A surface that mixes exposed aromatic rings with long, charged side chains poses an awkward chemical problem: a binder has to cover the rings without stranding the neighboring charges away from water. The target here, a transcription regulator PadR N-terminal domain-containing protein, presents such a surface, and the binder is a helical minibinder of 92 residues. Every structure below is predicted, and every binding outcome is computed from those structures rather than measured.

Target sequence: MRHTLCVVHPMPTDTDIFESLRQELRRGTLILAVLAQLREERYGYSLRQALSGVGVEIDEGALYPMLRRLEAQGLLASEWREEDKRKKRFYQLSSEGRAVLARLADEWRAINAALEPLLEPAPSDGHQKG

Starting binder: GPLADYLNFVNRIAKKTKAEVNGMDKLSDAEKEDVKDSLFDMKSIIQELRELMAKLKNGEGSAKETAAEIEEFARELRKGHKELKRMLKKAW

A model of the two together, with the target as the first chain:
Amino acid sequence: MRHTLCVVHPMPTDTDIFESLRQELRRGTLILAVLAQLREERYGYSLRQALSGVGVEIDEGALYPMLRRLEAQGLLASEWREEDKRKKRFYQLSSEGRAVLARLADEWRAINAALEPLLEPAPSDGHQKG
Amino acid sequence: GPLADYLNFVNRIAKKTKAEVNGMDKLSDAEKEDVKDSLFDMKSIIQELRELMAKLKNGEGSAKETAAEIEEFARELRKGHKELKRMLKKAW
């Protein structure tokens, strides 16, 4: 609840509602962020850190099942390798994953282009936009 | 069963360690990051094992290959658990 915006609005119920809707909104972008970060090979913790660095917070309990699903769909490849005496699972986009990422990025840009005019307030008083 | 109980046990240790690691002042920042890295690896292995165990129970795929994978990842989890204990000895 600390992510609740207290500035102009929130009632306690607004806080809960906003956080729920915020998570739904962010969930739609999560696959894109994961695929984009995996253009380079990364292991589990390094991937979570990379996502956090661009403002995508995800619990490891949610991240690992997502990686497994993406791999099962053929979009990721992974291998276990020993590095510094520890076996780590490294992930990277497959060839198909790179193609899907490119198409999803185009879809994301199209979605944003369609939504931006809708997010502007209607010119209810008839004035020209500034 | 016994493996499932072990997974639950190690998962609880990992969650507790994650909650406490930033306060372990005897560990350097680099050592704290190493602990967090290890915890992520262990959590990933635990989830893999749970899925493999479910796959075996449901009769999906080759039972022989799935059992071999379970053995491999169980060894890796035990190795990770032992390594975690070694890293945390300094914190006390």

One side of the target site is mainly helical and carries Tyr45, Glu60, Tyr64, Pro65 and Arg68. The other is mainly strand and carries Trp80, Glu82 and a basic run from Lys85 to Arg89. The binder's second helix spans both sides, while its third lies against the strands. Each trial is made on, and compared with, the best design so far, called the reference. At first this is the starting binder.

The first trial changes aspartate 37 to threonine and glutamate 83 to tyrosine, and under this pair the predicted affinity hardly moves. In the second helix, binder Asp37 hydrogen-bonds to target Tyr43, rests against Tyr43 and Tyr45, and forms salt bridges with Arg86 and Lys88. Threonine keeps only the packing on Tyr43, and binder Asp41 also loses its bridge to target Lys88. Binder position 83 only grazes target Arg86 with either side chain. The lost bridges may be worth little because water competes for their charges. Neither change is kept.

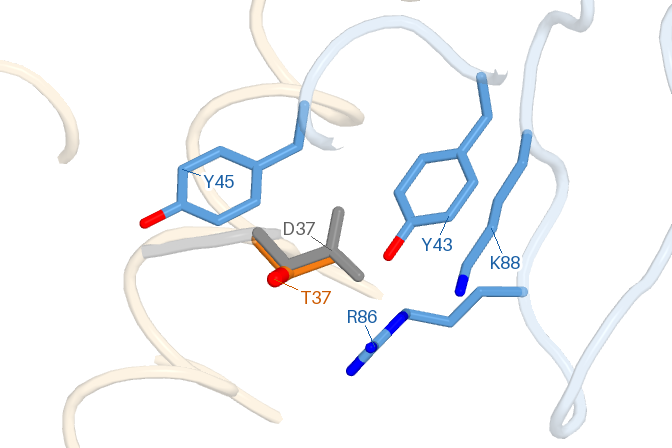
Aspartate 37 to threonine, with the old side chain in gray, the new one in orange, and target Tyr43, Tyr45, Arg86 and Lys88 in blue. Here and below, any dashes link polar atoms that lie close in one sampled model; the description keeps to bonds found in a majority of the models.

For glutamate 48 to histidine, the computed binding verdict is unfavorable. Binder Glu48, in the second helix, packs against and hydrogen-bonds to target Tyr64 while pairing with Arg68 and Arg89. The variant cannot be placed reliably, so its contacts are unknown. A mostly neutral histidine plausibly fails to replace those charge pairs in this sequence background, and the reference stands.

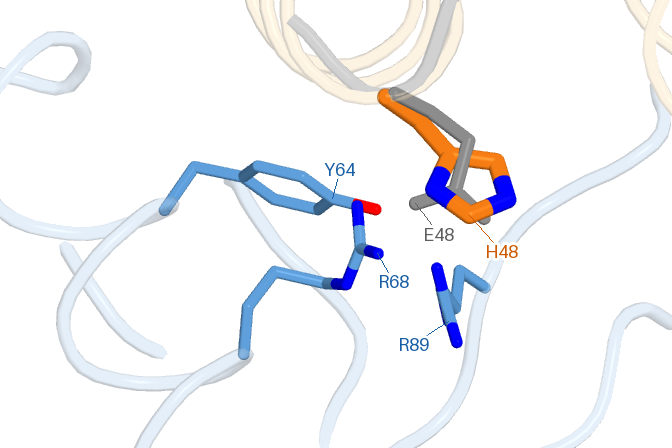
Glutamate 48 to histidine, shown with target Tyr64, Arg68 and Arg89.

With lysine 18 to isoleucine and phenylalanine 73 to tyrosine, affinity is estimated to be lower than that of the reference. Binder Lys18 reaches from the first helix to target Asp59 and Glu60, and binder Phe73, in the third helix, lies against target Trp80. One change removes a charge, and the other adds a hydroxyl at a nonpolar contact. No dependable pose emerges, and either could be responsible. Both are dropped.

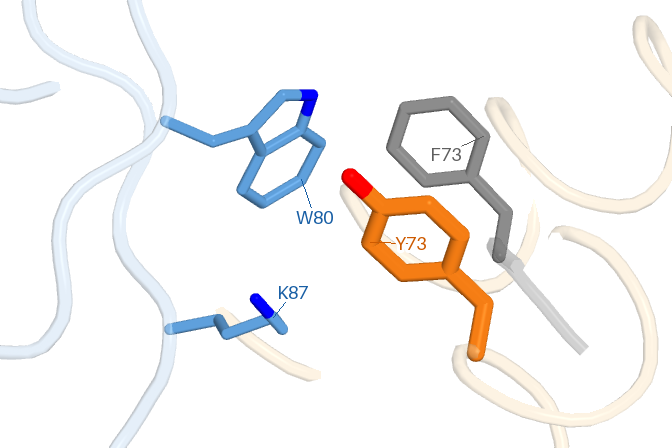
Phenylalanine 73 to tyrosine, beside target Trp80 and Lys87.

When glutamate 48 to asparagine is combined with glutamate 72 to isoleucine, predicted affinity decreases sharply. The pair removes acids that face target Arg68 and Arg89 from the second helix and target Lys87 from the third. The new binding geometry is uncertain. Poorer charge matching with this basic surface is a reasonable inference, though the blame cannot be divided, and neither change survives.

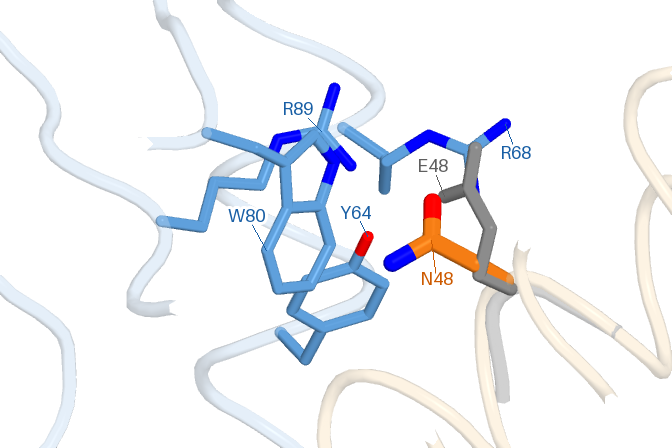
Glutamate 48 to asparagine, shown with target Tyr64, Arg68, Trp80 and Arg89.

Next comes phenylalanine 40 to methionine; modelled affinity falls far below the reference. From the middle of the second helix, binder Phe40 nestles among target Gly44, Tyr45, Arg48, Glu60 and Leu63. The variant has no trustworthy placement. Methionine is also nonpolar, so the result suggests that this hollow needs the breadth and rigidity of a ring. Phenylalanine stays.

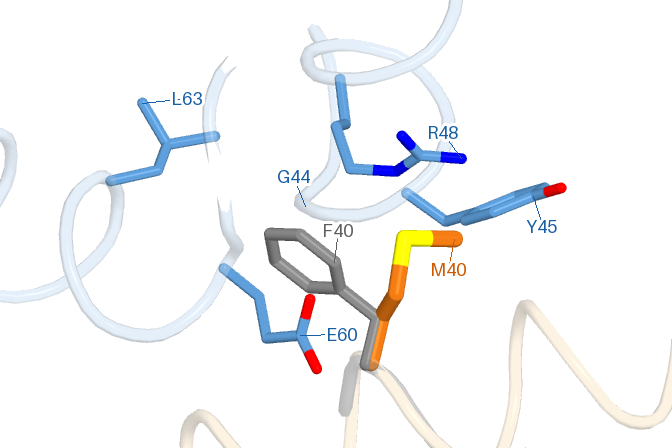
Phenylalanine 40 to methionine, among target Gly44, Tyr45, Arg48, Glu60 and Leu63.

Under glutamine 47 to phenylalanine, the predicted affinity moves upward. Binder Gln47, in the second helix, leans on target Tyr64, whereas phenylalanine covers both Tyr64 and Pro65. These target rings probably suit a nonpolar partner better than an amide that must shed water to meet them. Elsewhere, binder Lys79 gains a salt bridge to target Glu82. This variant becomes the reference.

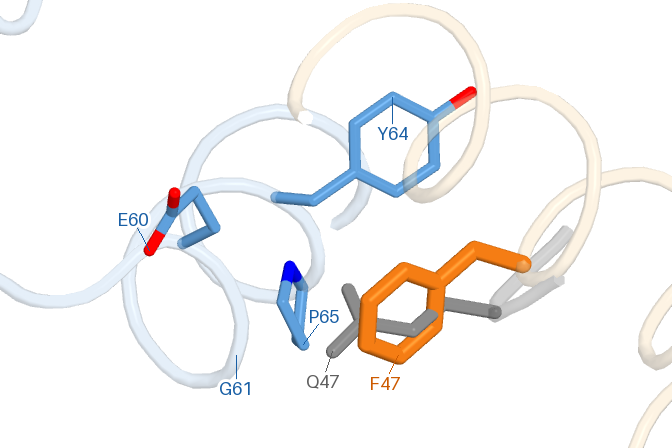
Glutamine 47 to phenylalanine, near target Glu60, Gly61, Tyr64 and Pro65.

For methionine 87 to tyrosine, the computed verdict is neutral. Neither side chain at this third-helix position makes lasting contact with the target, which probably explains the indifference. Salt bridges from binder Asp41 to target Arg86 and from binder Lys79 to target Glu82 disappear at no evident cost. The change is not adopted.

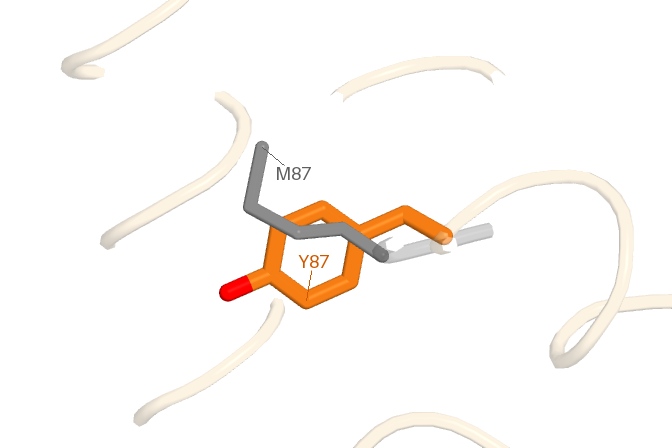
Methionine 87 to tyrosine, with no target residue near enough to draw.

The affinity of the phenylalanine 73 to methionine variant is estimated to be lower than that of the reference. Binder Phe73 now sits against both Trp80 and Lys87 of the target, but methionine merely brushes Trp80. Binder Lys79 also loses its links to target Glu82 and the Lys85 backbone. A flat ring seems to seat the third helix better than a flexible chain does, and Phe73 remains.

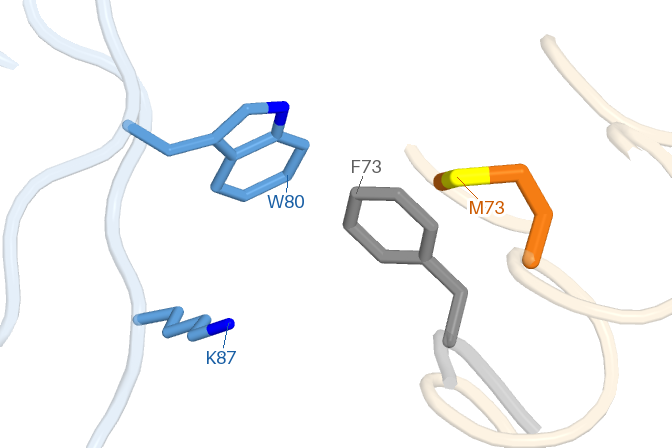
Phenylalanine 73 to methionine, beside target Trp80 and Lys87.

With serine 38 to leucine, predicted affinity is maintained. Either residue at this second-helix position touches target Arg86, so the added bulk finds no new partner. The bridge from binder Lys79 to target Glu82 again vanishes without an apparent penalty. The reference is unchanged.

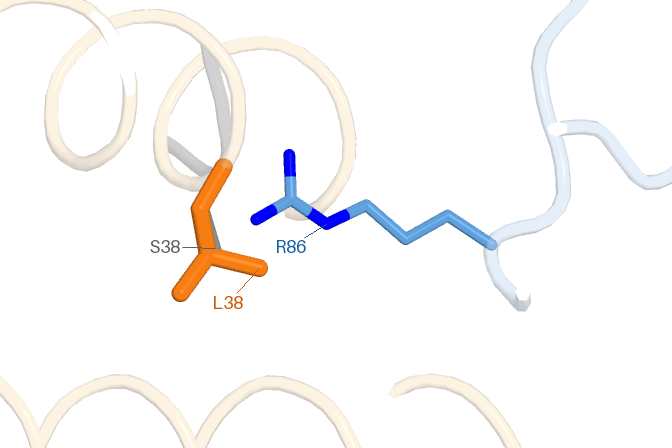
Serine 38 to leucine, next to target Arg86.

The next trial pairs phenylalanine 47 to glutamine with lysine 79 to leucine; computed affinity drops far below the reference. The first change gives back the ring that covers target Tyr64 and Pro65. The second removes the amine that binds target Glu82 and the backbone of Lys85. The complex cannot be modelled with confidence. Undoing an earlier gain probably accounts for some of the fall, but the leucine is not tested alone. Both changes are discarded.

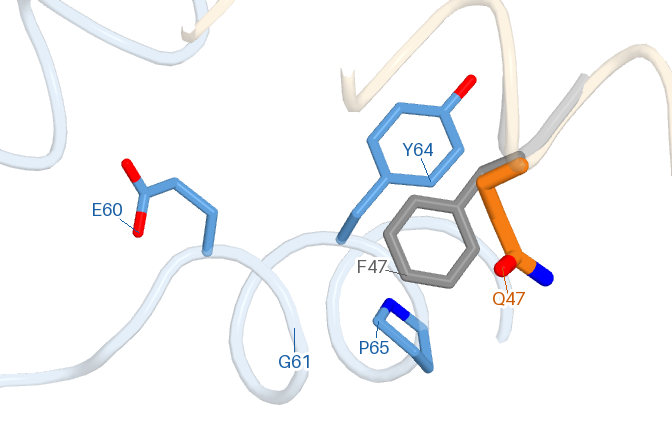
Phenylalanine 47 to glutamine, shown with target Glu60, Gly61, Tyr64 and Pro65.

Under phenylalanine 73 to histidine, the predicted affinity moves steeply downward. Where phenylalanine meets target Trp80 and Lys87, histidine holds no stable contact. Other contacts go too: binder Glu48 leaves target Trp80, binder Glu76 leaves target Lys87, and binder Lys79 leaves target Glu82. Histidine is aromatic but smaller and more polar, so this position appears to need a hydrophobic ring in particular. The reference keeps phenylalanine.

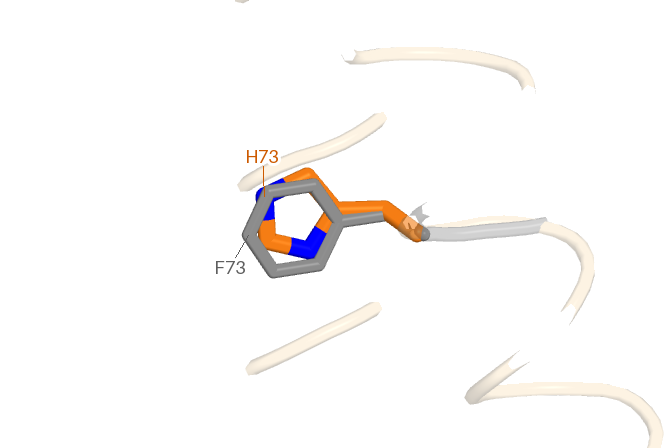
Phenylalanine 73 to histidine on the binder, in close-up.

For serine 44 to glycine together with phenylalanine 47 to aspartate, the modelled verdict is unfavorable. Both original binder residues press on target Tyr64 from the second helix. Afterward, glycine only skims target Tyr64 and Trp80, and aspartate scarcely reaches Tyr64. Lost packing is a likely cause, and glycine may also loosen the helix, but the effects cannot be separated. Neither change is carried forward.

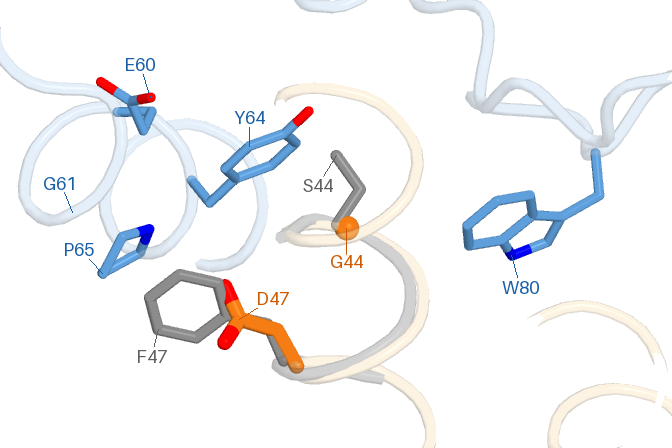
Serine 44 to glycine and phenylalanine 47 to aspartate, with target Glu60, Tyr64, Pro65 and Trp80.

With glutamate 72 to aspartate, affinity is estimated to be close to that of the reference. The shorter acid still forms the salt bridge to target Lys87, perhaps because a flexible lysine can make up the difference in reach. Binder Glu72 is retained.

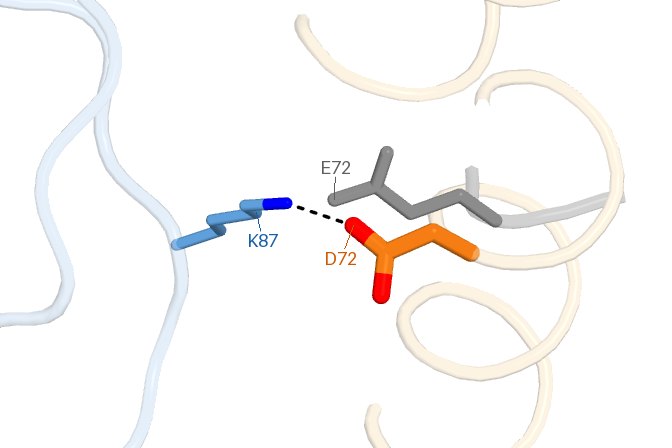
Glutamate 72 to aspartate, facing target Lys87.

When lysine 36 to threonine accompanies glutamate 48 to valine, predicted affinity decreases greatly. Binder position 36 keeps its contact with target Tyr45. Valine, however, trades the glutamate's salt bridges to target Arg68 and Arg89, and its contact with Trp80, for packing on Tyr64 and Arg68. Binder Asp41, Phe47 and Phe73 also lose hold of target Lys88, Tyr64 and Lys87, respectively. The contacts cast suspicion on valine, which offers arginine no polar partner, although the trial does not isolate it. The pair is set aside.

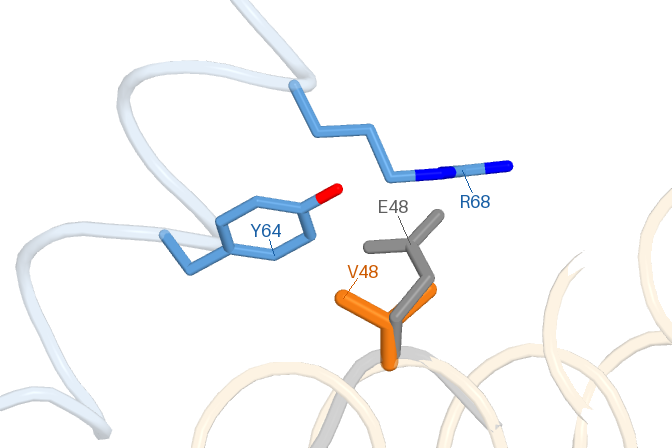
Glutamate 48 to valine, near target Tyr64 and Arg68.

The following variant carries lysine 79 to tryptophan; its computed affinity lies far below the reference. The lysine's bonds to target Glu82 and the Lys85 backbone give way to packing on Arg86. Binder Asp41 loses its bridge to target Lys88, and binder Phe73 slips off target Lys87. Since the Glu82 bridge has been lost harmlessly before, the bulky ring may instead be disturbing how the helices sit. Lysine stays.

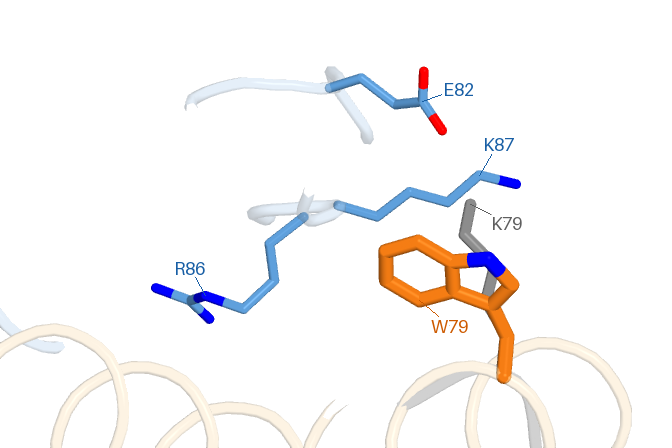
Lysine 79 to tryptophan, with target Glu82, Arg86 and Lys87.

Under glutamate 76 to tryptophan, the predicted affinity rises. In the third helix, binder Glu76 touches only target Lys87, while tryptophan spreads across Glu82, Lys85, Arg86 and Lys87. Charged side chains have hydrocarbon stems, and a broad indole can plausibly rest on these while their tips stay in water. Binder Ser44 also gains contact with target Trp80. The improvement comes even though binder Lys79 loses its polar links, binder Asp41 loses its bridge to target Arg86, and binder Glu72 approaches the like charge of target Glu82. This variant is the new reference.

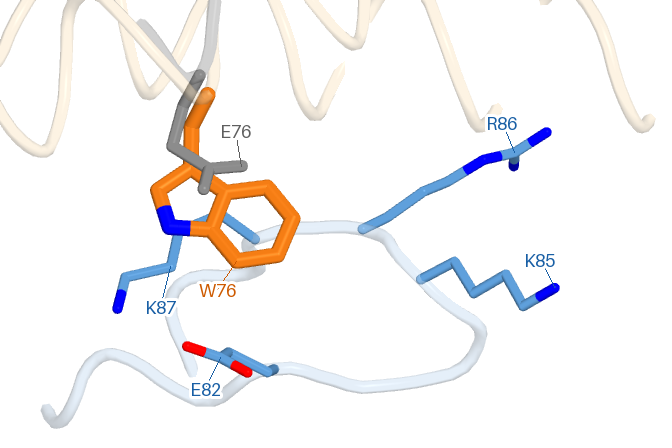
Glutamate 76 to tryptophan, with target Glu82, Lys85, Arg86 and Lys87.

For phenylalanine 47 to leucine, the predicted verdict is neutral. Leucine keeps the contact with target Tyr64 but not with Pro65. Meanwhile, binder Lys43 settles against target Glu60, and binder Phe40 parts from target Leu63. Alongside the glutamine and aspartate variants, this suggests that nonpolar character matters more here than aromaticity. The reference keeps Phe47.

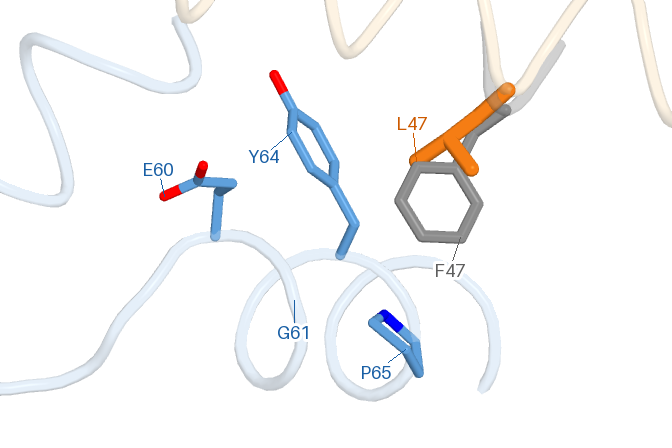
Phenylalanine 47 to leucine, near target Glu60, Gly61, Tyr64 and Pro65.

With lysine 43 to phenylalanine and glutamate 48 to histidine, affinity is estimated to be higher than that of the reference. Binder Lys43, in the second helix, has no consistent partner, whereas phenylalanine lies against target Glu60 and Tyr64. Binder His48 preserves the packing on target Trp80 and replaces the salt bridge to Arg89 with a hydrogen bond. Binder Asp37 and Phe47 gain packing on target Tyr43 and Arg68, respectively, while binder Lys18 releases target Asp59, and binder Phe40 releases target Gly44 and Leu63.

It is tempting to credit the new phenylalanine, since histidine alone fares poorly in the starting binder. But the background now differs, with binder Glu48 no longer bridging to target Arg68, and Phe43 is never tested alone. The gain belongs to the pair, and both changes enter the reference.

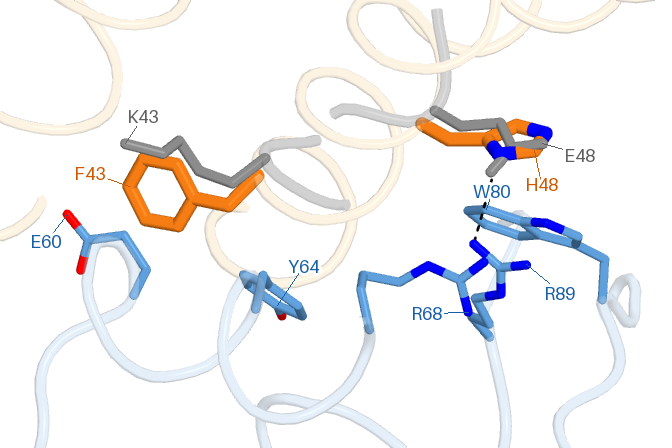
Lysine 43 to phenylalanine and glutamate 48 to histidine, with target Glu60, Tyr64, Arg68, Trp80 and Arg89.

Another trial joins serine 38 to tryptophan with tryptophan 76 to asparagine; modelled affinity falls far below the reference. Binder Trp38 packs against target Arg86, which the serine only grazes. Binder Asn76 hydrogen-bonds to the target backbone at Lys85 and Lys87, but packs only on Lys87. Binder Asp34 and Glu83 lose salt bridges to target Arg86 as binder Asp41 gains one, and binder Ile45 and Glu72 pick up packing on target Lys87. These new contacts may be poor compensation for the indole's broad cover, though the bulk at binder position 38 could also hurt. Neither change is kept.

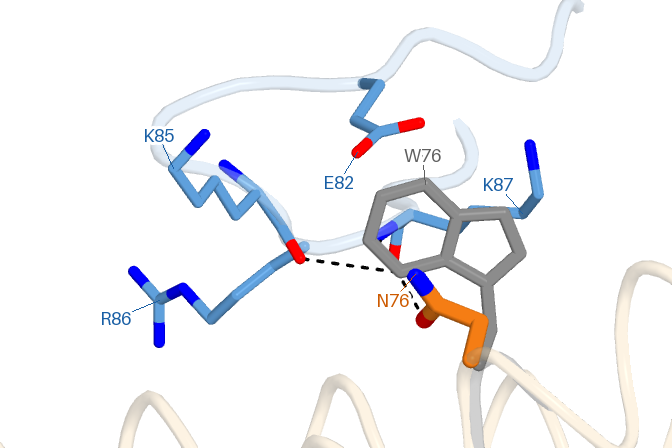
Tryptophan 76 to asparagine, with target Glu82, Lys85, Arg86 and Lys87.

The best design overall therefore carries lysine 43 to phenylalanine, glutamine 47 to phenylalanine, glutamate 48 to histidine and glutamate 76 to tryptophan. It is predicted to bind far better than the starting binder, and its interface is modelled with confidence.

Final binder: GPLADYLNFVNRIAKKTKAEVNGMDKLSDAEKEDVKDSLFDMFSIIFHLRELMAKLKNGEGSAKETAAEIEEFARWLRKGHKELKRMLKKAW

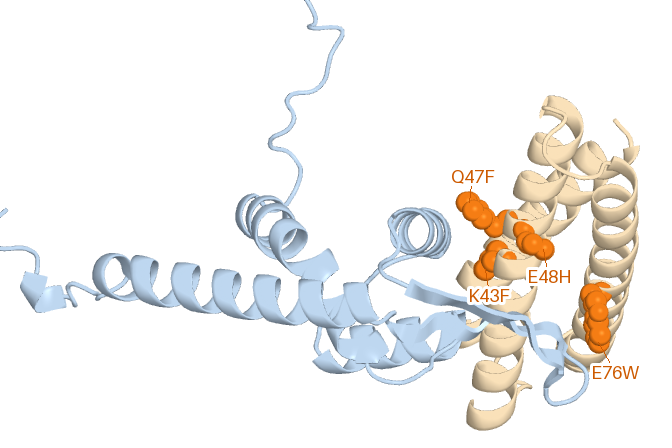
The whole final complex, with the target in pale blue, the binder in pale orange and the side chains that differ from the start as orange spheres.

Against this target, the predictions favor well-placed hydrophobic side chains bordered by polar ones. On the binder's second helix, they favor phenylalanine at position 40, against target Tyr45, Arg48 and Glu60, and phenylalanine or leucine at position 47, over target Tyr64. Binder position 48 appears to want a polar partner for target Arg89, either glutamate or, in the company of Phe43, Phe47 and Trp76, histidine. On the third helix, they favor phenylalanine at position 73, against target Trp80, and tryptophan at position 76, across target Glu82 and Lys85 to Lys87. Binder acids at positions 34, 37, 41, 51, 72 and 83 complement the target's arginines and lysines, although several individual salt bridges seem dispensable.

The predictions disfavor methionine at binder position 40, methionine or histidine at 73, and tryptophan at 79. They also weigh against polar residues at 47, asparagine or valine at 48, and asparagine at 76, though that evidence comes mostly from paired changes. Larger side chains tried alone at binder positions 38 and 87 bring no expected benefit, so added bulk is favored only where it covers more of the target and leaves the main packing in place.